# Editing a minibinder against an HxlR-type helix-turn-helix protein

A tryptophan, set in a helix among small nonpolar and charged neighbours, is the landmark of this mostly helical site. The target is an HTH hxlR-type domain-containing protein from Actinomycetes, possibly a single domain of it, and the binder has 74 residues.

Target sequence: MSLTMCTLGIHGAPMRYSEVSRNIPGVSQKMLTQTLRSLERDGMVRRTVTPVSPVRVDYELTDLGRSLYALIAQVRDWAHENADAVDHARATYDKL

Starting binder: SLLQEIANGIETAKSLIERAIYVAALFAVESYDIQGSAGLEELRRVAKLLSKYADESPDIRRVLEGIEEEIRNA

This is the structural model for those sequences.
């Protein structure tokens, strides 16, 4: 679930199923389909069908999905900013 | 795969810092996969981050080794 949101968030534009799948090596079609359905049901992902031949289906984060993606990105930033402080705290604790 | 290993680490991490580190690794590896060389600096940043915790976690060390391999092959 978080991997799919990060894929869509980093890409920043609508993605075809095959493009999402290619950016998640080793994910089964069943797992990816189930994940995308769950994200759509939760309002995190929008599925868009374009009536062309062959039919085009695209996935992208909704505004709600992007707000959650932004929080996940803050966790990444926090890790980079605070790892030294945590390492120091652990070293101090482990001396006791 | 490296991405799947990282995603599993997010779900199974035993501490908050380890989970946050896995999130950072996920972003870095996906950015490199999607953006190519533009994401290489983020890979280097996360390798430095992971190296602080690799001695305490075999799973983090394994991910670090995978990321270092990606950097070498870049």
């Amino acid at each position: 679930m978080s991997l799919t949101m990060c894929t869509l968030g980093i890409h920043g534009a609508p993605m075809r199923y095959s493009e999402v799948s290619r950016n998640i090596p080793g994910v089964s079609q069943k797992m990816l389909t189930q994940t995308l359905r769950s994200l759509e049901r939760d309002g995190m992902v929008r599925r868009t069908v374009t009536p062309v031949s062959p039919v085009r289906v695209d996935y992208e984060l909704t505004d709600l999905g992007r707000s959650l993606y932004a929080l996940i990105a803050q966790v990444r930033d926090w890790a980079h900013e605070n790892a030294d402080a945590v390492d120091h705290a652990r070293a101090t604790y482990d001396k006791l | 795969s490296l991405l799947q290993e990282i995603a599993n680490g997010i779900e199974t991490a035993k501490s908050l810092i380890e989970r946050a580190i896995y999130v950072a690794a996920l972003f870095a590896v996906e950015s490199y996969d999607i953006q190519g060389s533009a994401g290489l600096e983020e890979l280097r940043r996360v390798a430095k981050l992971l190296s602080k915790y690799a001695d305490e976690s075999p799973d983090i060390r394994r991910v670090l080794e995978g990321i270092e391999e990606e950097i070498r092959n870049a």

All structures and effects on binding come from computer modelling, not measurement. Each candidate is built from and compared with the best design so far, called the parent sequence.

## 1. A38D and R45E

Both edits place acids in binder helix 3, where A38 has no steady target contact and R45 rests against target H80. Predicted affinity decreases. The model finds no reliable placement for this candidate; lost packing or added negative charge could be responsible.

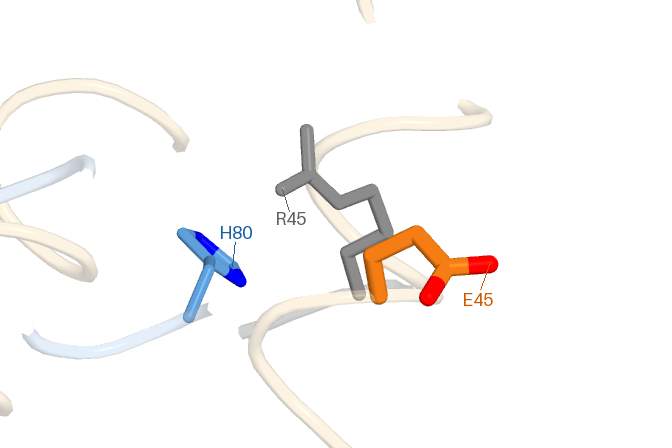
R45E beside target H80, with the old side chain gray, the new one orange and target residues blue. Only one of the repeated predictions is pictured each time, with dashes for its possible hydrogen bonds; the text counts only contacts that most of the models share.

## 2. K52M and Y53L

In helix 3, binder K52 forms a salt bridge with target D84, while binder Y53 lies against target R90 and hydrogen-bonds to the backbone of target A83. Making both nonpolar brings a large predicted loss. No dependable complex emerges, plausibly because neither replacement can make those polar bonds.

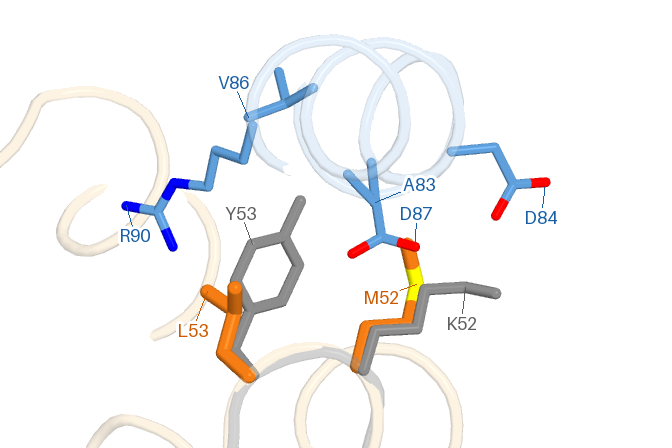
K52M and Y53L laid onto the parent's pose, near target A83, D84, D87 and R90.

## 3. Q4G

Glycine replaces binder Q4 in helix 1, which only grazes target L3 and the loop from I24 to V27. Computed binding is essentially unchanged. The glycine has no lasting contact, suggesting that the glutamine contributes little. As with any tie, the parent sequence stays.

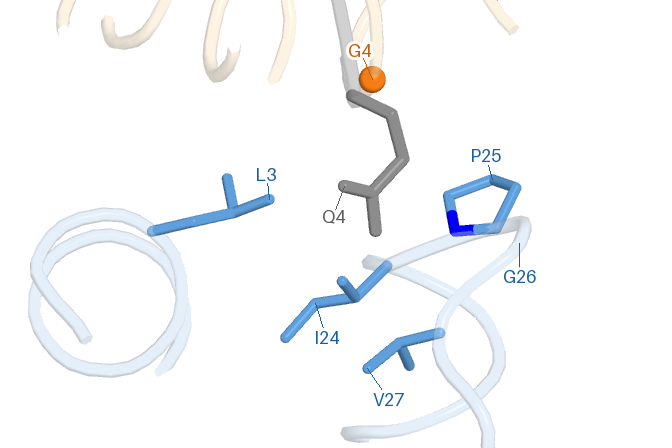
Q4G near target L3, I24, P25, G26 and V27.

## 4. I21H

This edit puts histidine in helix 2, where binder I21 brushes target A79. The candidate is far less likely to bind, by the model. Its placement is uncertain, and so faint an original contact does not explain the result. Perhaps isoleucine supports the binder's own fold.

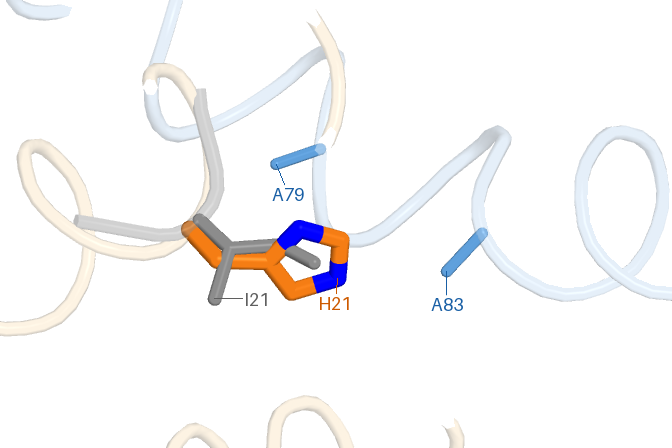
I21H laid onto the parent's pose, near target A79 and A83.

## 5. F27L

Binder F27, in helix 2, nestles among target C6, I10, Y69, I72, A73 and R76. Leucine here is predicted to be tolerated, though it is not carried forward. It keeps target C6, I72 and R76 while other contacts shift, including a new hydrogen bond from binder E42 to target H80. A smaller hydrophobic group apparently suffices.

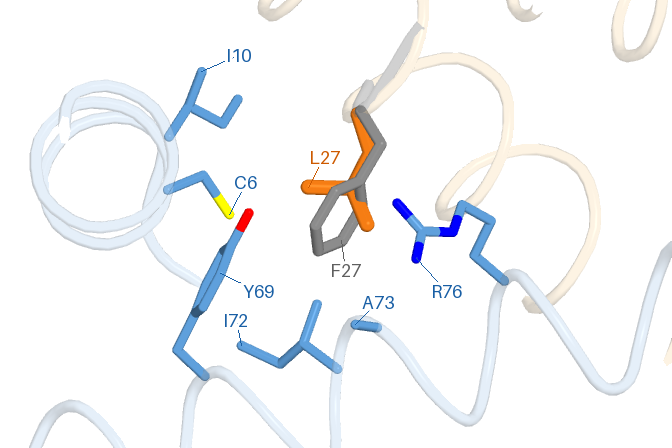
F27L among target C6, I10, Y69, I72, A73 and R76.

## 6. I17D and F27L

The same leucine now accompanies an aspartate at binder I17, a helix 2 residue touching target W78 and V86. Computed binding goes down sharply, and no convincing pose remains. Since F27L alone is neutral, I17D is the likely cause: burying a charge against nonpolar side chains is costly.

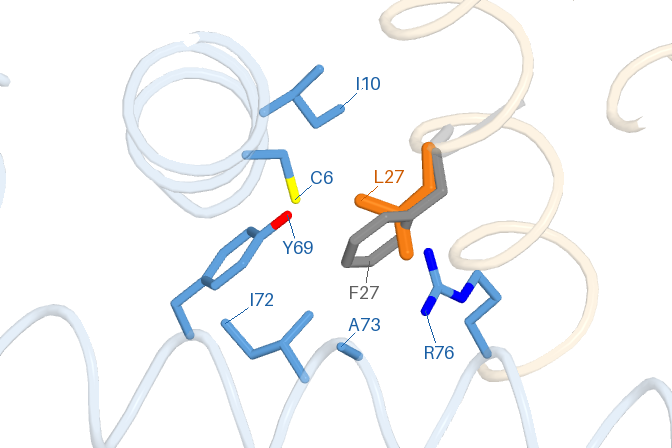
F27L laid onto the parent's pose, among target C6, I10, Y69, I72, A73 and R76.

## 7. E56D

This edit shortens binder E56 in helix 3, which pairs with target R90 but also lies near the like charge of target D94. Predicted affinity holds steady. Aspartate scarcely reaches the arginine, so the salt bridge seems dispensable.

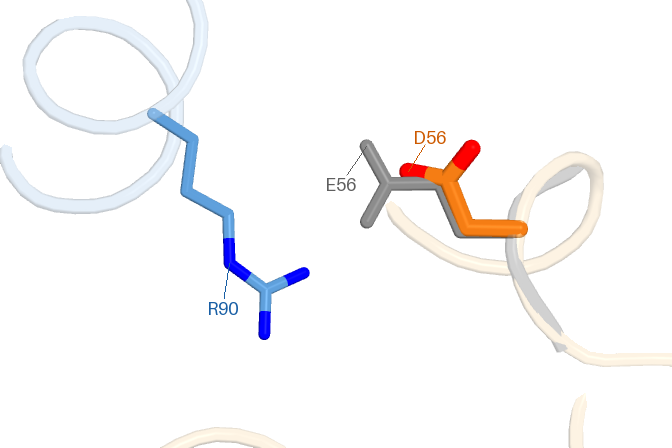
E56D beside target R90.

## 8. A20G and E30K

In helix 2, binder A20 meets target W78, while binder E30 lies along target L3, C6 and T7 and hydrogen-bonds to the threonine. Together the edits leave computed binding about level. Glycine makes only glancing contacts; lysine keeps the packing and bonds instead to the backbone of target N23. Position 30 appears not to need an acid, though the edits could offset each other.

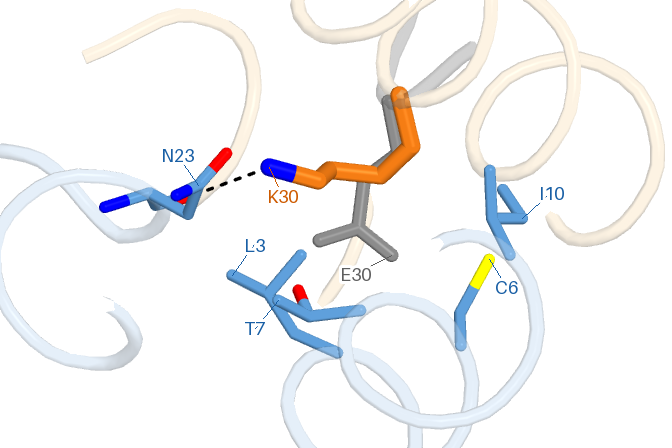
E30K with target L3, C6, T7, I10 and N23.

## 9. R45V

Valine replaces the binder arginine that leans on target H80. The edit is predicted to be very damaging, and the complex becomes uncertain. A short, branched side chain may fail to reach the histidine and may weaken helix 3. Candidate 1 also fits a preference for arginine.

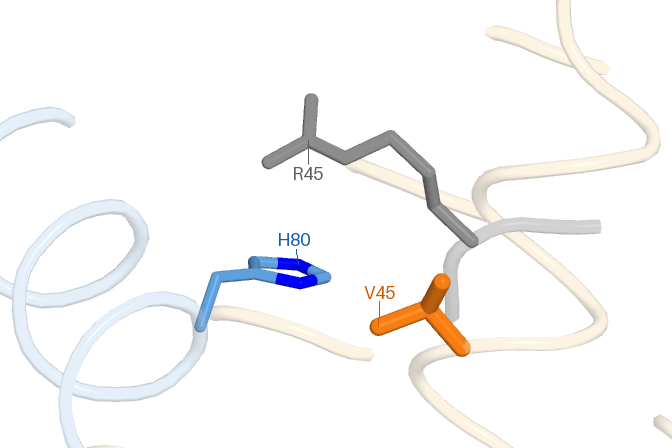
R45V beside target H80.

## 10. A20I

Binder A20, against target W78, grows to isoleucine. Predicted affinity decreases steeply. The model cannot settle on a pose, but crowding is a reasonable inference, since the smaller glycine is accommodated in candidate 8.

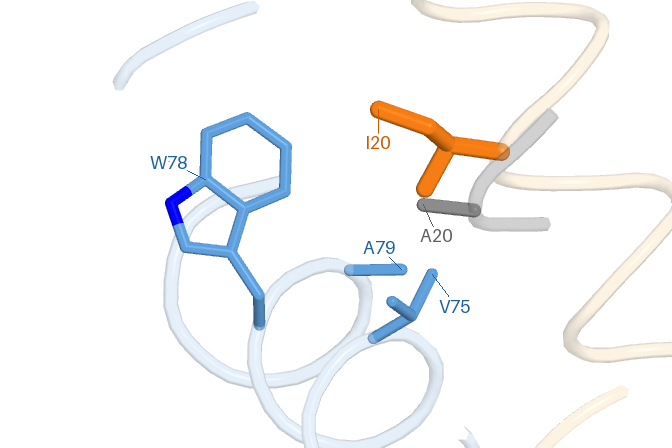
A20I near target V75, W78 and A79.

## 11. Y53G

This edit removes the binder ring that contacts target R90 and bonds to the backbone of target A83. A large predicted loss follows, with no trustworthy pose. Glycine probably both forfeits these contacts and loosens the helix. Losing the tyrosine may therefore matter in candidate 2 as well.

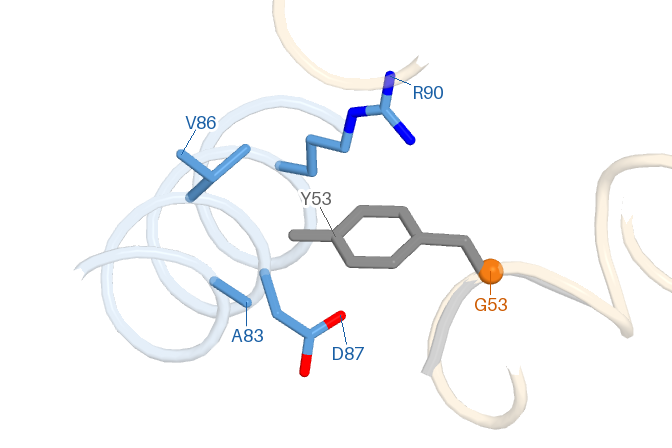
Y53G laid onto the parent's pose, near target A83, V86, D87 and R90.

## 12. I17F and K52R

Binder I17, against target W78 and V86, becomes aromatic, and binder K52, paired with target D84, becomes arginine. Predicted affinity increases greatly, and this candidate becomes the parent sequence.

Both new residues keep their partners and add target A83, and the arginine also bridges to target D87. Binder Y53 moves its hydrogen bond to that aspartate, while binder E56 loses its salt bridge. Fuller nonpolar packing and broader charge pairing may both help, but their shares cannot be separated.

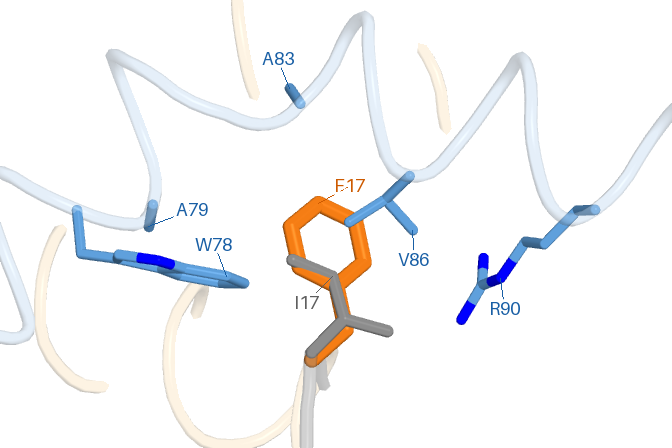
I17F among target W78, A79, A83, V86 and R90.

## 13. V46I

Binder V46, which adjoins target H80 from helix 3, gains a carbon. Computed binding goes down. Despite its size, isoleucine hardly meets the histidine, and binder V23 and E30 lose some contacts too. The extra bulk may nudge the binder out of position.

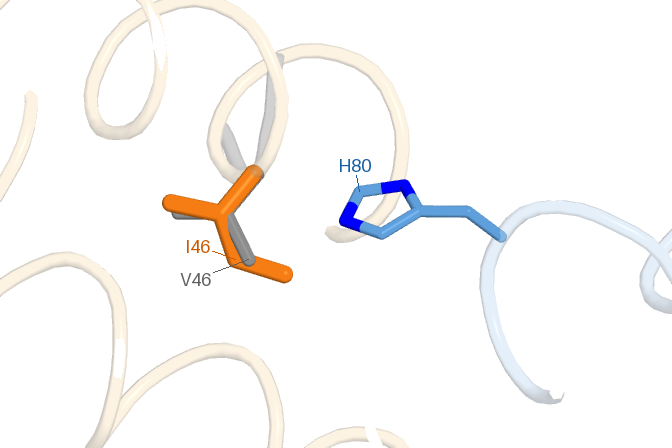
V46I beside target H80.

## 14. F27Y

A hydroxyl is added to binder F27, in the largely nonpolar pocket seen in candidate 5. By the model, binding becomes much less likely. Tyrosine hydrogen-bonds to target R76 but loses target C6, I10 and I72. Given the tolerance for leucine, nonpolar character seems to matter more here than an aromatic ring.

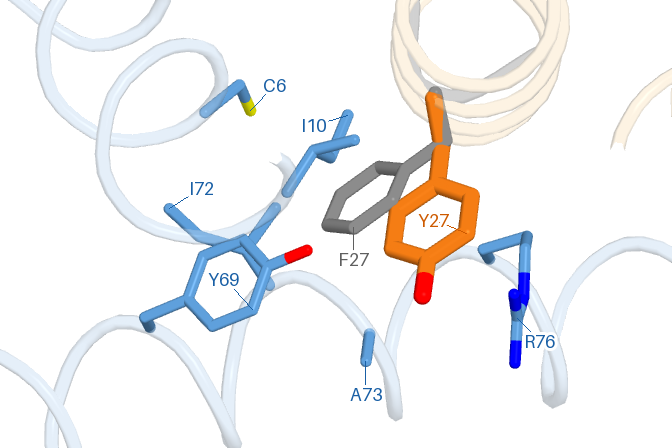
F27Y among target C6, I10, Y69, I72, A73 and R76.

## 15. A7M and L26P

Binder A7 in helix 1 touches target L3, and binder L26 in helix 2 covers target L3 and C6. Methionine and proline together are predicted to be severely damaging, leaving no well-defined complex. Proline is the likelier culprit because it disrupts helices, but neither edit is tested alone.

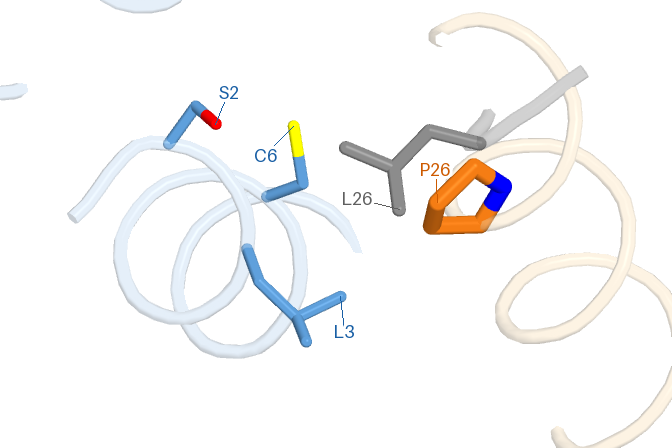
L26P laid onto the parent's pose, near target S2, L3 and C6.

## 16. D33S and R52I

Binder D33 in helix 2 skims target N23, while binder R52 touches target A83 and pairs with target D84 and D87. With serine and isoleucine, predicted affinity decreases markedly. Serine gains a hydrogen bond to the asparagine, but isoleucine only brushes the aspartates. The missing salt bridges probably dominate, consistent with candidate 2.

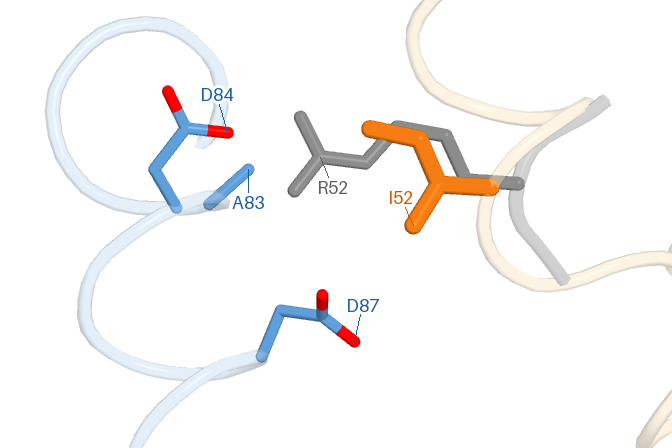
R52I near target A83, D84 and D87.

## 17. E30T

Threonine replaces binder E30, which in this parent contacts target L3, C6, T7 and I10 and hydrogen-bonds to target T7. The result is a predicted gain, and the edit is carried forward. The new residue sits against target C6 and I10 without those hydrogen bonds, and binder L26 picks up target S2. A compact, uncharged group may suit this patch better than glutamate or lysine.

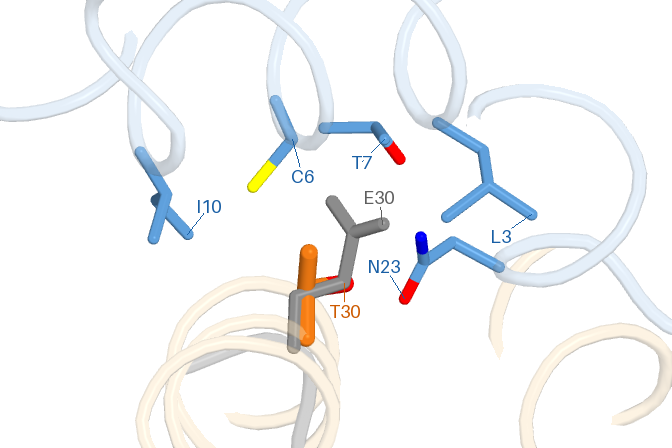
E30T with target L3, C6, T7, I10 and N23.

## 18. Q35W

Binder Q35, lying against target I10 from helix 2, becomes tryptophan. Computed binding falls a long way. No reliable pose shows why, although the bulky ring may simply lack room.

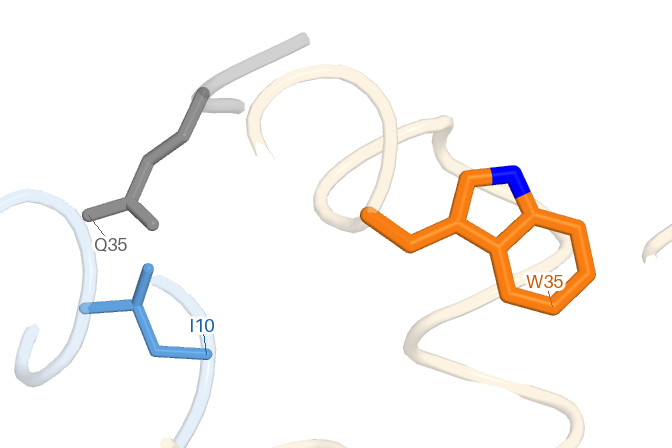
Q35W laid onto the parent's pose, beside target I10.

## 19. D33R

This edit reverses the charge of binder D33, in marginal contact with target N23. Computed binding goes up, and the edit is kept. Arginine only grazes target N23 and P25, so direct contacts do not explain the gain.

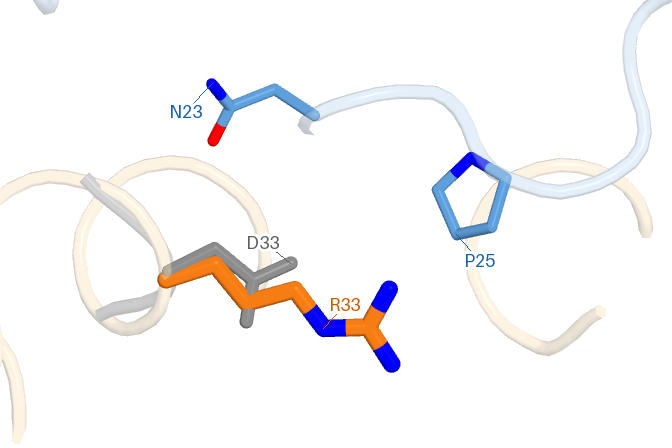
D33R near target N23 and P25.

## What this target wants from a binder

Candidate 19 ranks highest overall. It carries I17F, E30T, D33R and K52R, and its predicted binding is far better than that of the start.

Final binder: SLLQEIANGIETAKSLFERAIYVAALFAVTSYRIQGSAGLEELRRVAKLLSRYADESPDIRRVLEGIEEEIRNA

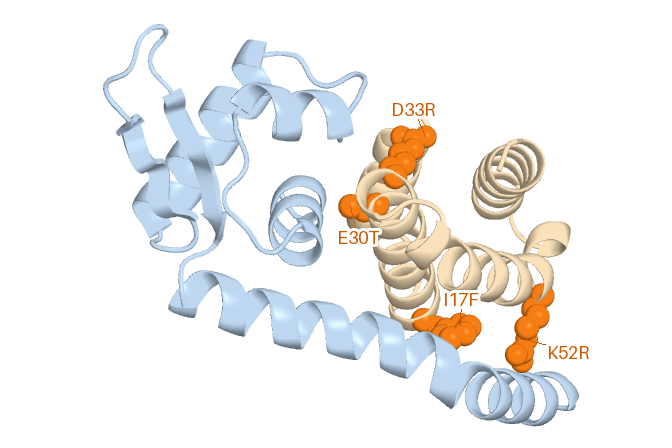
The final complex, with the target pale blue, the binder pale orange and side chains that differ from the start as orange spheres.

Along binder helix 2, the predictions favor a closely fitted, mostly nonpolar face. Position 17 takes a large hydrophobic residue against target W78 and V86, while position 20 stays small. Binder L26 covers target L3 and C6, phenylalanine or leucine at 27 occupies the pocket around target I72, and threonine at 30 meets target C6 and I10. Isoleucine at binder position 21 and arginine at 33 are also favored, for reasons the contacts leave open.

Along helix 3, the predictions favor binder R45 and V46 against target H80, a positive residue at binder position 52 facing target D84 and D87, and tyrosine at 53. Arginine at 52 does best in the company of binder F17, and is untested without it.

They argue against an acid at binder position 17, extra bulk at 20, 35 or 46, histidine at 21, tyrosine at 27, valine at 45 and glycine at 53. On the weaker evidence of paired edits, they also disfavor proline at 26 and nonpolar residues at 52.